Designing a nanobody against a DUF2442 domain

The chemical problem at this site on the DUF2442 domain-containing protein from Acidimicrobiales is one of mixed surfaces. Aromatic and aliphatic side chains lie among charged ones and beside an exposed strand edge, so a binder has to cover nonpolar patches while satisfying the polar groups around them. The binder here is a nanobody (VHH) of 116 residues. All structures and binding outcomes are computed predictions, with no affinity measurements behind them.

Target sequence: MDASRPPQAVEVQARQPFKLWIRFDDGVSGIVDLAEWSTRGVFTAWSDVSFFRTAHVRPYGAIAWGQDDALELDPTSMYMDLTGKSFEDLHPKPWPDLVS

Starting nanobody: QVQLVESGGGLVQPGGRLRLSCAASGFTFRINSMQWYRQSPGTERELVAAIRGPDDYTDYGDSVKGRFTISRDNAKTTVYLEMNSLKPEDTATYYCSASVDWVLYWGRGTQVTVSS

This is the structural model for those sequences.
């Protein structure tokens, strides 16, 4: 497995209220609850249910909303939230640095 | 208002080198990652390289591994892409991107053309 690239989203379904079901290209899937974020800054756009329902996956694996992809999220953040993993967990280094 | 400004693109011969820079401004300290994507006409935008987290974990697309190096200068909030052994297939618009509070922001792009 190529551990040097974080998983990318391949499918998303908007669910009420403020939930996404997401499947990633490593086979991980689950429900991410976004309600806590929905009152913060740019995420207040999600209060428009018709906008929230536009959730879709971009070809490069990001999750976006709107006809013009007006709000676009880094899929790594969703994966970390769903799995509890850190950046360190997503970048395994099976071998120590041989040049030090 | 997050701003990302790319520079360093141009025309280069196969086997050549280029260094792209992207200066980022207009954000707080919550930078999750910075990355380079590329896109050719008629294709989908694809990840080239990313640098993530406080410890600068890096990722590379399979087609550029071993040839490209991403780095950043946190004091200048600038990300770099060192491109070596360039091939015609690397011809694309290269876009800088930043994940700031998990929202992806994009620069305007810089053109890289590899042609003999």
């Amino acid at each position: 497995m190529d551990a040097s690239r974080p998983p990318q989203a391949v499918e998303v379904q908007a669910r009420q209220p403020f939930k996404l079901w997401i499947r990633f290209d490593d086979g991980v899937s689950g429900i991410v609850d976004l309600a806590e974020w929905s009152t913060r800054g740019v995420f207040t756009a999600w209060s428009d249910v018709s906008f929230f329902r536009t959730a879709h996956v971009r070809p490069y694996g990001a999750i976006a909303w709107g006809q013009d992809d007006a709000l676009e999220l880094d899929p790594t953040s969703m994966y970390m939230d769903l799995t509890g993993k850190s950046f360190e967990d997503l970048h395994p280094k099976p071998w120590p640095d041989l040049v030090s | 208002q997050v701003q990302l400004v790319e520079s360093g693109g141009g025309l280069v011969q196969p086997g050549g080198r280029l260094r792209l820079s992207c200066a980022a401004s207009g954000f707080t300290f919550r930078i999750n990652s910075m990355q380079w994507y590329r896109q050719s006409p008629g294709t989908e935008r694809e990840l080239v390289a990313a640098i993530r987290g406080p410890d600068d974990y890096t990722d590379y697309g399979d087609s550029v591994k071993g040839r490209f190096t991403i780095s950043r200068d946190n004091a200048k909030t600038t990300v770099y892409l060192e491109m070596n052994s360039l091939k015609p297939e690397d011809t694309a618009t290269y876009y800088c991107s930043a994940s700031v509070d998990w929202v992806l922001y994009w620069g305007r792009g810089t053109q890289v053309t590899v042609s003999s």

Residues are numbered sequentially along each chain, without an antibody numbering scheme. In the starting model, the binder's CDR3 pairs backbone to backbone with the target's Glu72 and Asp74. CDR2 lies against the target's Pro6, Phe87 and His91, and framework residues cover its Pro59 and Tyr60. Each trial mutates the best design so far, called the parent, and is compared with it.

Trial 1, aspartate 101 to arginine in CDR3, is worth a look because it is predicted to impair binding severely. The binder's Asp101 only grazes the target's Trp37 and Phe43, and the variant yields no reliable bound model. Reversing the charge near the target's Arg40 may cause repulsion, though that is an inference. The parent stays.

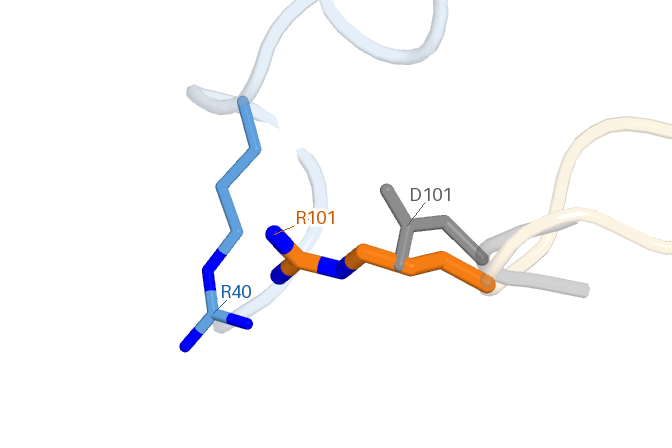
Aspartate 101 to arginine, laid onto the parent's pose near the target's Arg40, with the old side chain gray, the new one orange and target residues blue. Dashes in these pictures mark polar contacts in a single prediction; only those that persist from model to model count as bonds in the text.

Benchmarked against the parent, trial 2, leucine 104 to tryptophan in CDR3, ranks far lower for predicted binding. The leucine forms a backbone hydrogen bond with the target's Glu72 and rests against that residue, Leu73 and Asp74. The variant cannot be placed with confidence, perhaps because an indole is too bulky to let the backbones pair. The mutation is dropped.

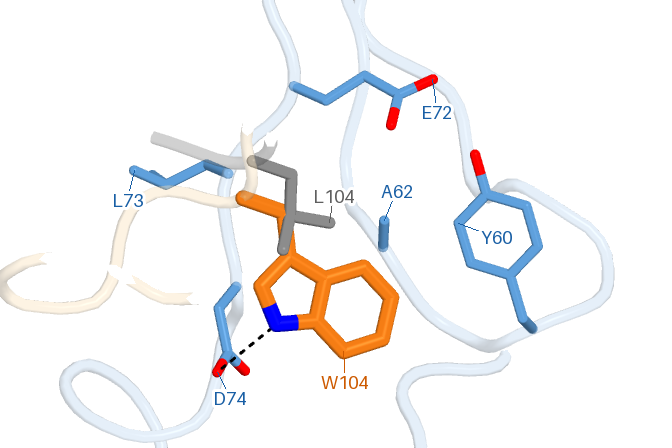
Leucine 104 to tryptophan, with the target's Tyr60, Ala62, Glu72, Leu73 and Asp74.

In trial 3, arginine 52 to isoleucine in CDR2 may leave the binder about as potent as the parent, by prediction. Isoleucine keeps the arginine's contacts with the target's Phe87 and His91 but lets go of Pro6. The pose shifts: the binder's Tyr57 leaves the target's Phe87 and Glu88, its Asp59 loses a hydrogen bond to His91, and its Trp102 gains packing on Asp74. A positive charge seems dispensable here, but with no net gain the parent stays.

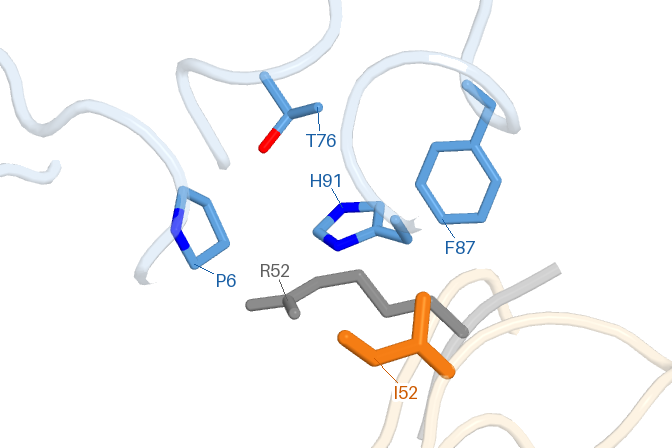
Arginine 52 to isoleucine, with the target's Pro6, Thr76, Phe87 and His91.

Trial 4, arginine 52 to serine, merits attention because it lowers predicted binding. No dependable pose emerges. Since isoleucine is tolerated, the likely problem is that serine offers too little hydrocarbon to cover the target's Phe87 and His91. Arginine stays.

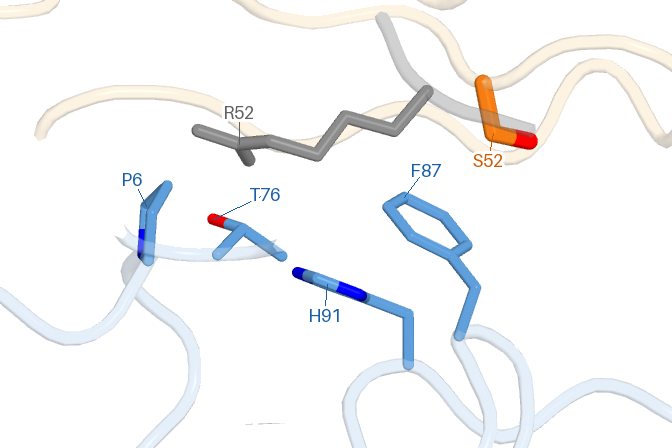
Arginine 52 to serine, with the target's Pro6, Thr76, Phe87 and His91.

Set against the parent, trial 5, glycine 53 to lysine in CDR2, ranks lower for computed binding. The glycine just brushes the target's Phe87, and the variant's placement is uncertain. The loop may need glycine's flexibility or lack room for a long side chain, so glycine is retained without a firm explanation.

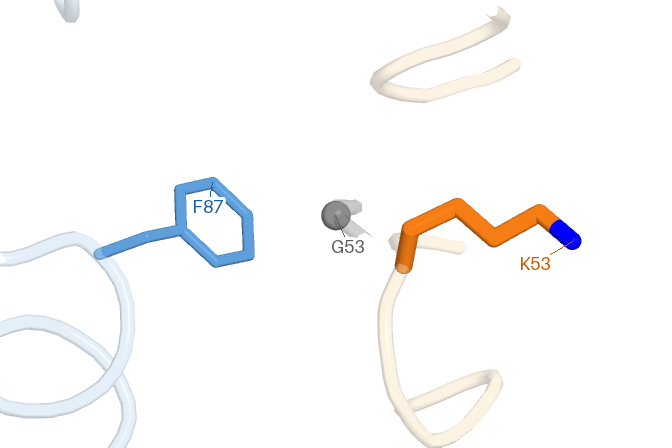
Glycine 53 to lysine, with the target's Phe87.

In trial 6, tyrosine 57 to serine in CDR2 is expected to make the binder far less potent. The tyrosine lies across the target's Phe87, Glu88, His91 and Lys93, and no trustworthy complex is found without it. Serine keeps a hydroxyl but gives up the ring, which probably supplies most of that packing. The parent stays.

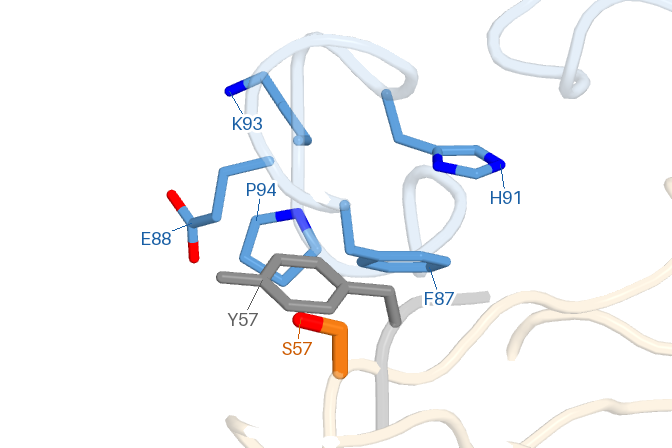
Tyrosine 57 to serine, with the target's Phe87, Glu88, His91, Lys93 and Pro94.

Trial 7, serine 33 to lysine in CDR1, is of interest because it weakens modelled binding. The serine makes only marginal contact with the target's Asp74. Lysine might in principle pair with that carboxylate, but the variant finds no convincing pose, possibly because the space is too tight. It is set aside.

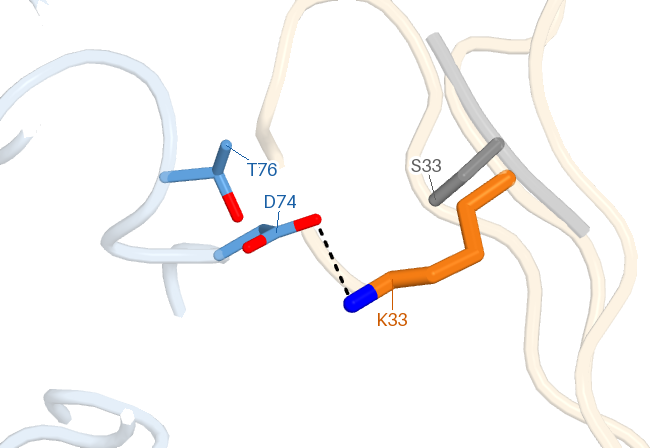
Serine 33 to lysine, with the target's Asp74 and Thr76.

Compared with the parent, trial 8, tyrosine 57 to arginine, ranks lower for predicted binding. Again the bound position is unresolved, even though the target's Glu88 offers an opposite charge nearby. The loss is smaller than with serine, which suggests that a long side chain replaces only part of what the aromatic ring provides. Tyrosine stays.

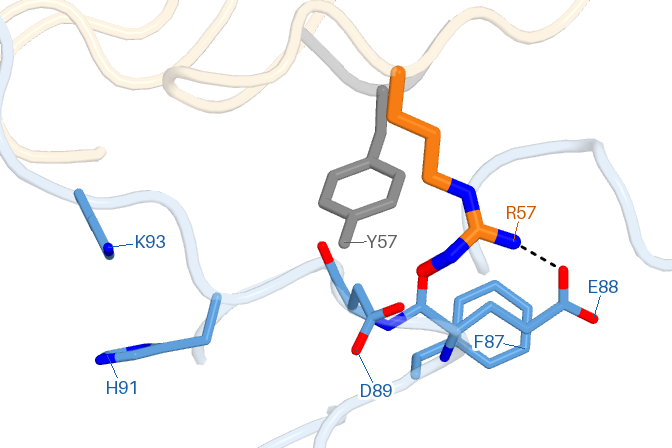
Tyrosine 57 to arginine, with the target's Phe87, Glu88, Asp89, His91 and Lys93.

Trial 9 combines arginine 52 to tyrosine and aspartate 55 to lysine in CDR2 with serine 99 to threonine in CDR3, and is predicted to make the binder more potent. The binder's Tyr52 gives up the target's Pro6, keeps Phe87 and His91, and adds a hydrogen bond to His91. Lys55 forms a salt bridge with the target's Glu88, where aspartate had no lasting contact. Thr99 preserves the serine's hydrogen bond and packing with the target's Asp74, and the binder's Trp102 gains contact with Leu73. This trial cannot apportion the credit, and all three mutations pass into the new parent.

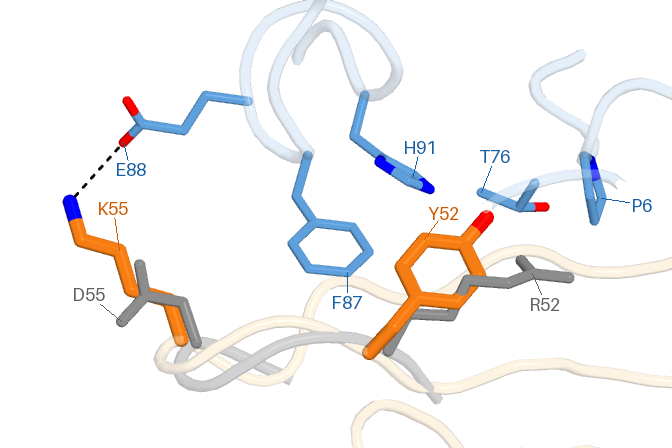
Arginine 52 to tyrosine and aspartate 55 to lysine, with the target's Pro6, Thr76, Phe87, Glu88 and His91.

Trial 10, tyrosine 52 to arginine, is worth examining because it hardly moves predicted binding. The restored arginine keeps the target's Phe87 but trades His91 for packing and a hydrogen bond at Thr76, while the binder's Leu47 loses the target's Pro6. The tie suggests that tyrosine is not the source of the preceding gain. The parent keeps Tyr52.

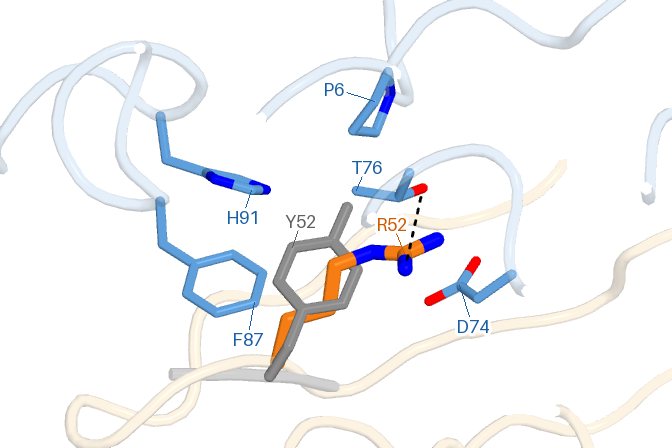
Tyrosine 52 to arginine, with the target's Pro6, Asp74, Thr76, Phe87 and His91.

Benchmarked against the parent, trial 11, threonine 58 to arginine in CDR2, ranks about equally for computed binding. Either side chain only skims the target's His91, which fits a position at the rim of the interface. The mutation is not adopted.

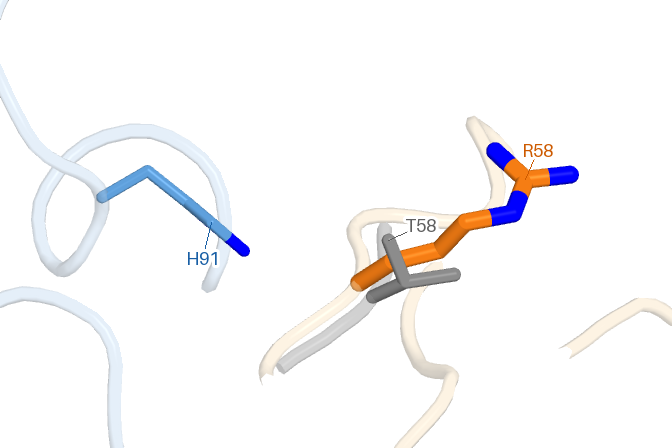
Threonine 58 to arginine, with the target's His91.

In trial 12, tryptophan 102 to arginine in CDR3 may render the binder more potent, according to the prediction. Arginine keeps the backbone hydrogen bond to the target's Asp74 and the packing on Trp37, Ser77 and Met78, while giving up Leu34 and Leu73. Simple contact with the target's Asp81 becomes a salt bridge. That pairing plausibly outweighs both the nearby like charge of the target's Arg40 and the loss of the hydrogen bond from the binder's Thr99 to Asp74. The variant becomes the parent.

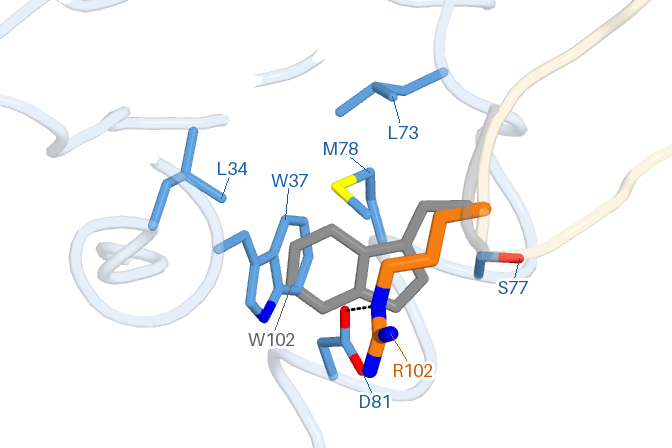
Tryptophan 102 to arginine, with the target's Leu34, Trp37, Leu73, Ser77, Met78 and Asp81.

Trial 13, tyrosine 52 to arginine on this parent, deserves a look because it improves predicted binding. As in trial 10, arginine exchanges the target's His91 for a hydrogen bond and packing at Thr76 while holding Phe87. The binder's Trp106 also loses packing on the target's Glu72. The two parents differ only at position 102, so the effect appears to depend on that background, though the contacts do not show how. Arg52 is carried forward.

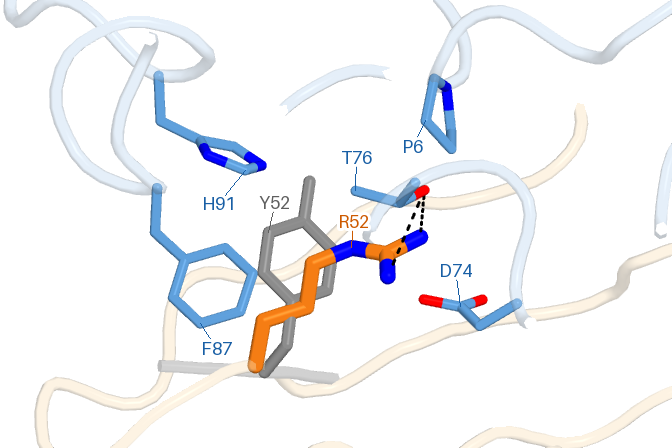
Tyrosine 52 to arginine in the Arg102 background, with the target's Pro6, Asp74, Thr76, Phe87 and His91.

Judged against that parent, trial 14, threonine 58 to arginine, ranks higher for modelled binding. The position still has only a glancing contact with the target's His91, and the binder's Leu104 loses packing on Glu72. Nothing in the contacts explains the gain, or why the same mutation is neutral in trial 11. Arg58 joins the parent.

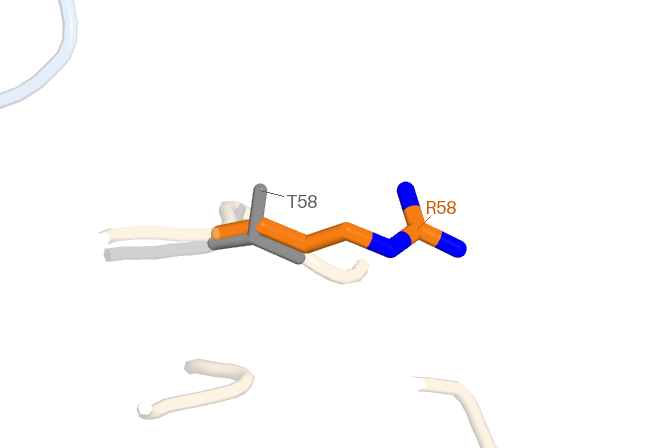
Threonine 58 to arginine, with no target residue close enough to be drawn.

Trial 15 combines aspartate 59 to glutamate in CDR2 with arginine 102 to isoleucine and leucine 104 to isoleucine in CDR3, and is expected to make the binder far less potent. Glu59 still touches the target's Pro6 and His91 but loses Arg5 and the hydrogen bond to His91. Ile102 adds packing on the target's Phe43 and Leu73 but forfeits the Asp81 salt bridge, while Ile104 reproduces the leucine's contacts. Elsewhere, the binder's Leu47 moves from the target's Arg5 to Pro6, its Arg52 leaves Pro6, and its Asp101 settles against Trp37. The lost polar interactions are plausible causes, but no single mutation can be blamed. None is kept.

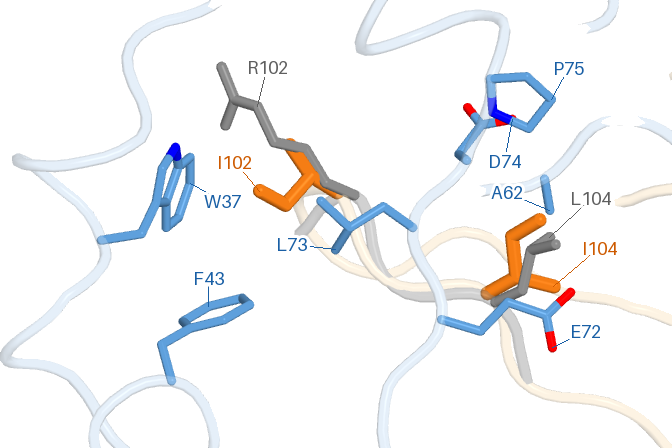
Arginine 102 to isoleucine and leucine 104 to isoleucine, with the target's Trp37, Phe43, Ala62, Glu72, Leu73, Asp74 and Pro75.

Trial 16, threonine 99 to serine, is worth noting because it impairs predicted binding. Both residues sit against the target's Asp74. Serine even restores a hydrogen bond to it, and the binder's Leu104 regains the target's Glu72, so the contacts do not account for the loss. Threonine's methyl group may fill space or steady the loop. Thr99 stays.

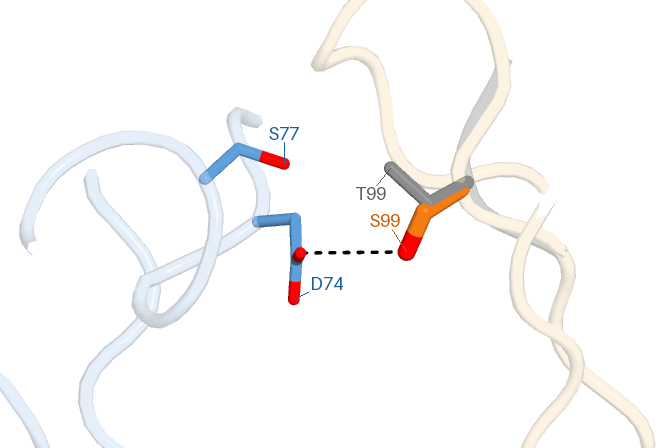
Threonine 99 to serine, with the target's Asp74 and Ser77.

The best design overall is the one from trial 14, which ranks far above the start for predicted binding and has a confidently modelled interface. It carries aspartate 55 to lysine, threonine 58 to arginine, serine 99 to threonine and tryptophan 102 to arginine, with position 52 back at its original arginine.

Final nanobody: QVQLVESGGGLVQPGGRLRLSCAASGFTFRINSMQWYRQSPGTERELVAAIRGPKDYRDYGDSVKGRFTISRDNAKTTVYLEMNSLKPEDTATYYCSATVDRVLYWGRGTQVTVSS

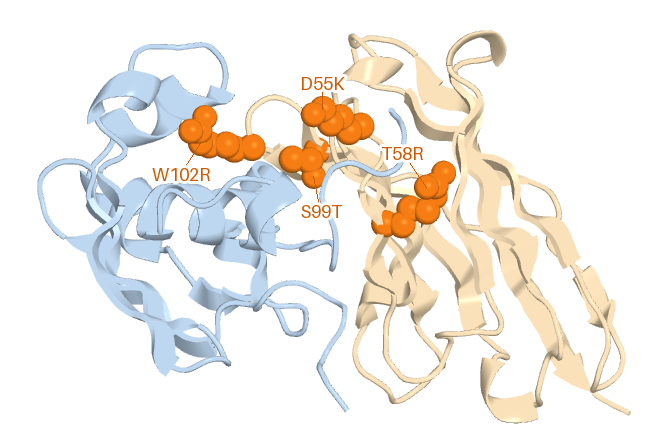
The whole final complex, with the target pale blue, the binder pale orange and the side chains that differ from the start as orange spheres.

The predictions favor a binder whose CDR3 pairs with the target's backbone at Glu72 and Asp74 through positions 104 and 102. They favor leucine at 104, threonine over serine at 99, and an arginine at 102 that lies along the target's Trp37 and Met78 and reaches Asp81. In CDR2 they favor tyrosine at 57 and a substantial side chain at 52 against the target's Phe87, with arginine preferred to tyrosine at 52 once Arg102 is present. The binder's Asp59 supplies a hydrogen bond to the target's His91, Val103 covers Phe43 and Leu71, and Tyr37, Arg45 and Trp106 surround Tyr60, although none of these is tested alone.

Support for the binder's Lys55 and Arg58 is less clear: the first is never isolated and its salt bridge is absent from the final model, and the second helps in only one background. The predictions argue against serine at 52 or 57, arginine at 57 or 101, lysine at 33 or 53, and tryptophan at 104. Positive charge is thus favored at particular positions, and adding it indiscriminately is expected to cost binding.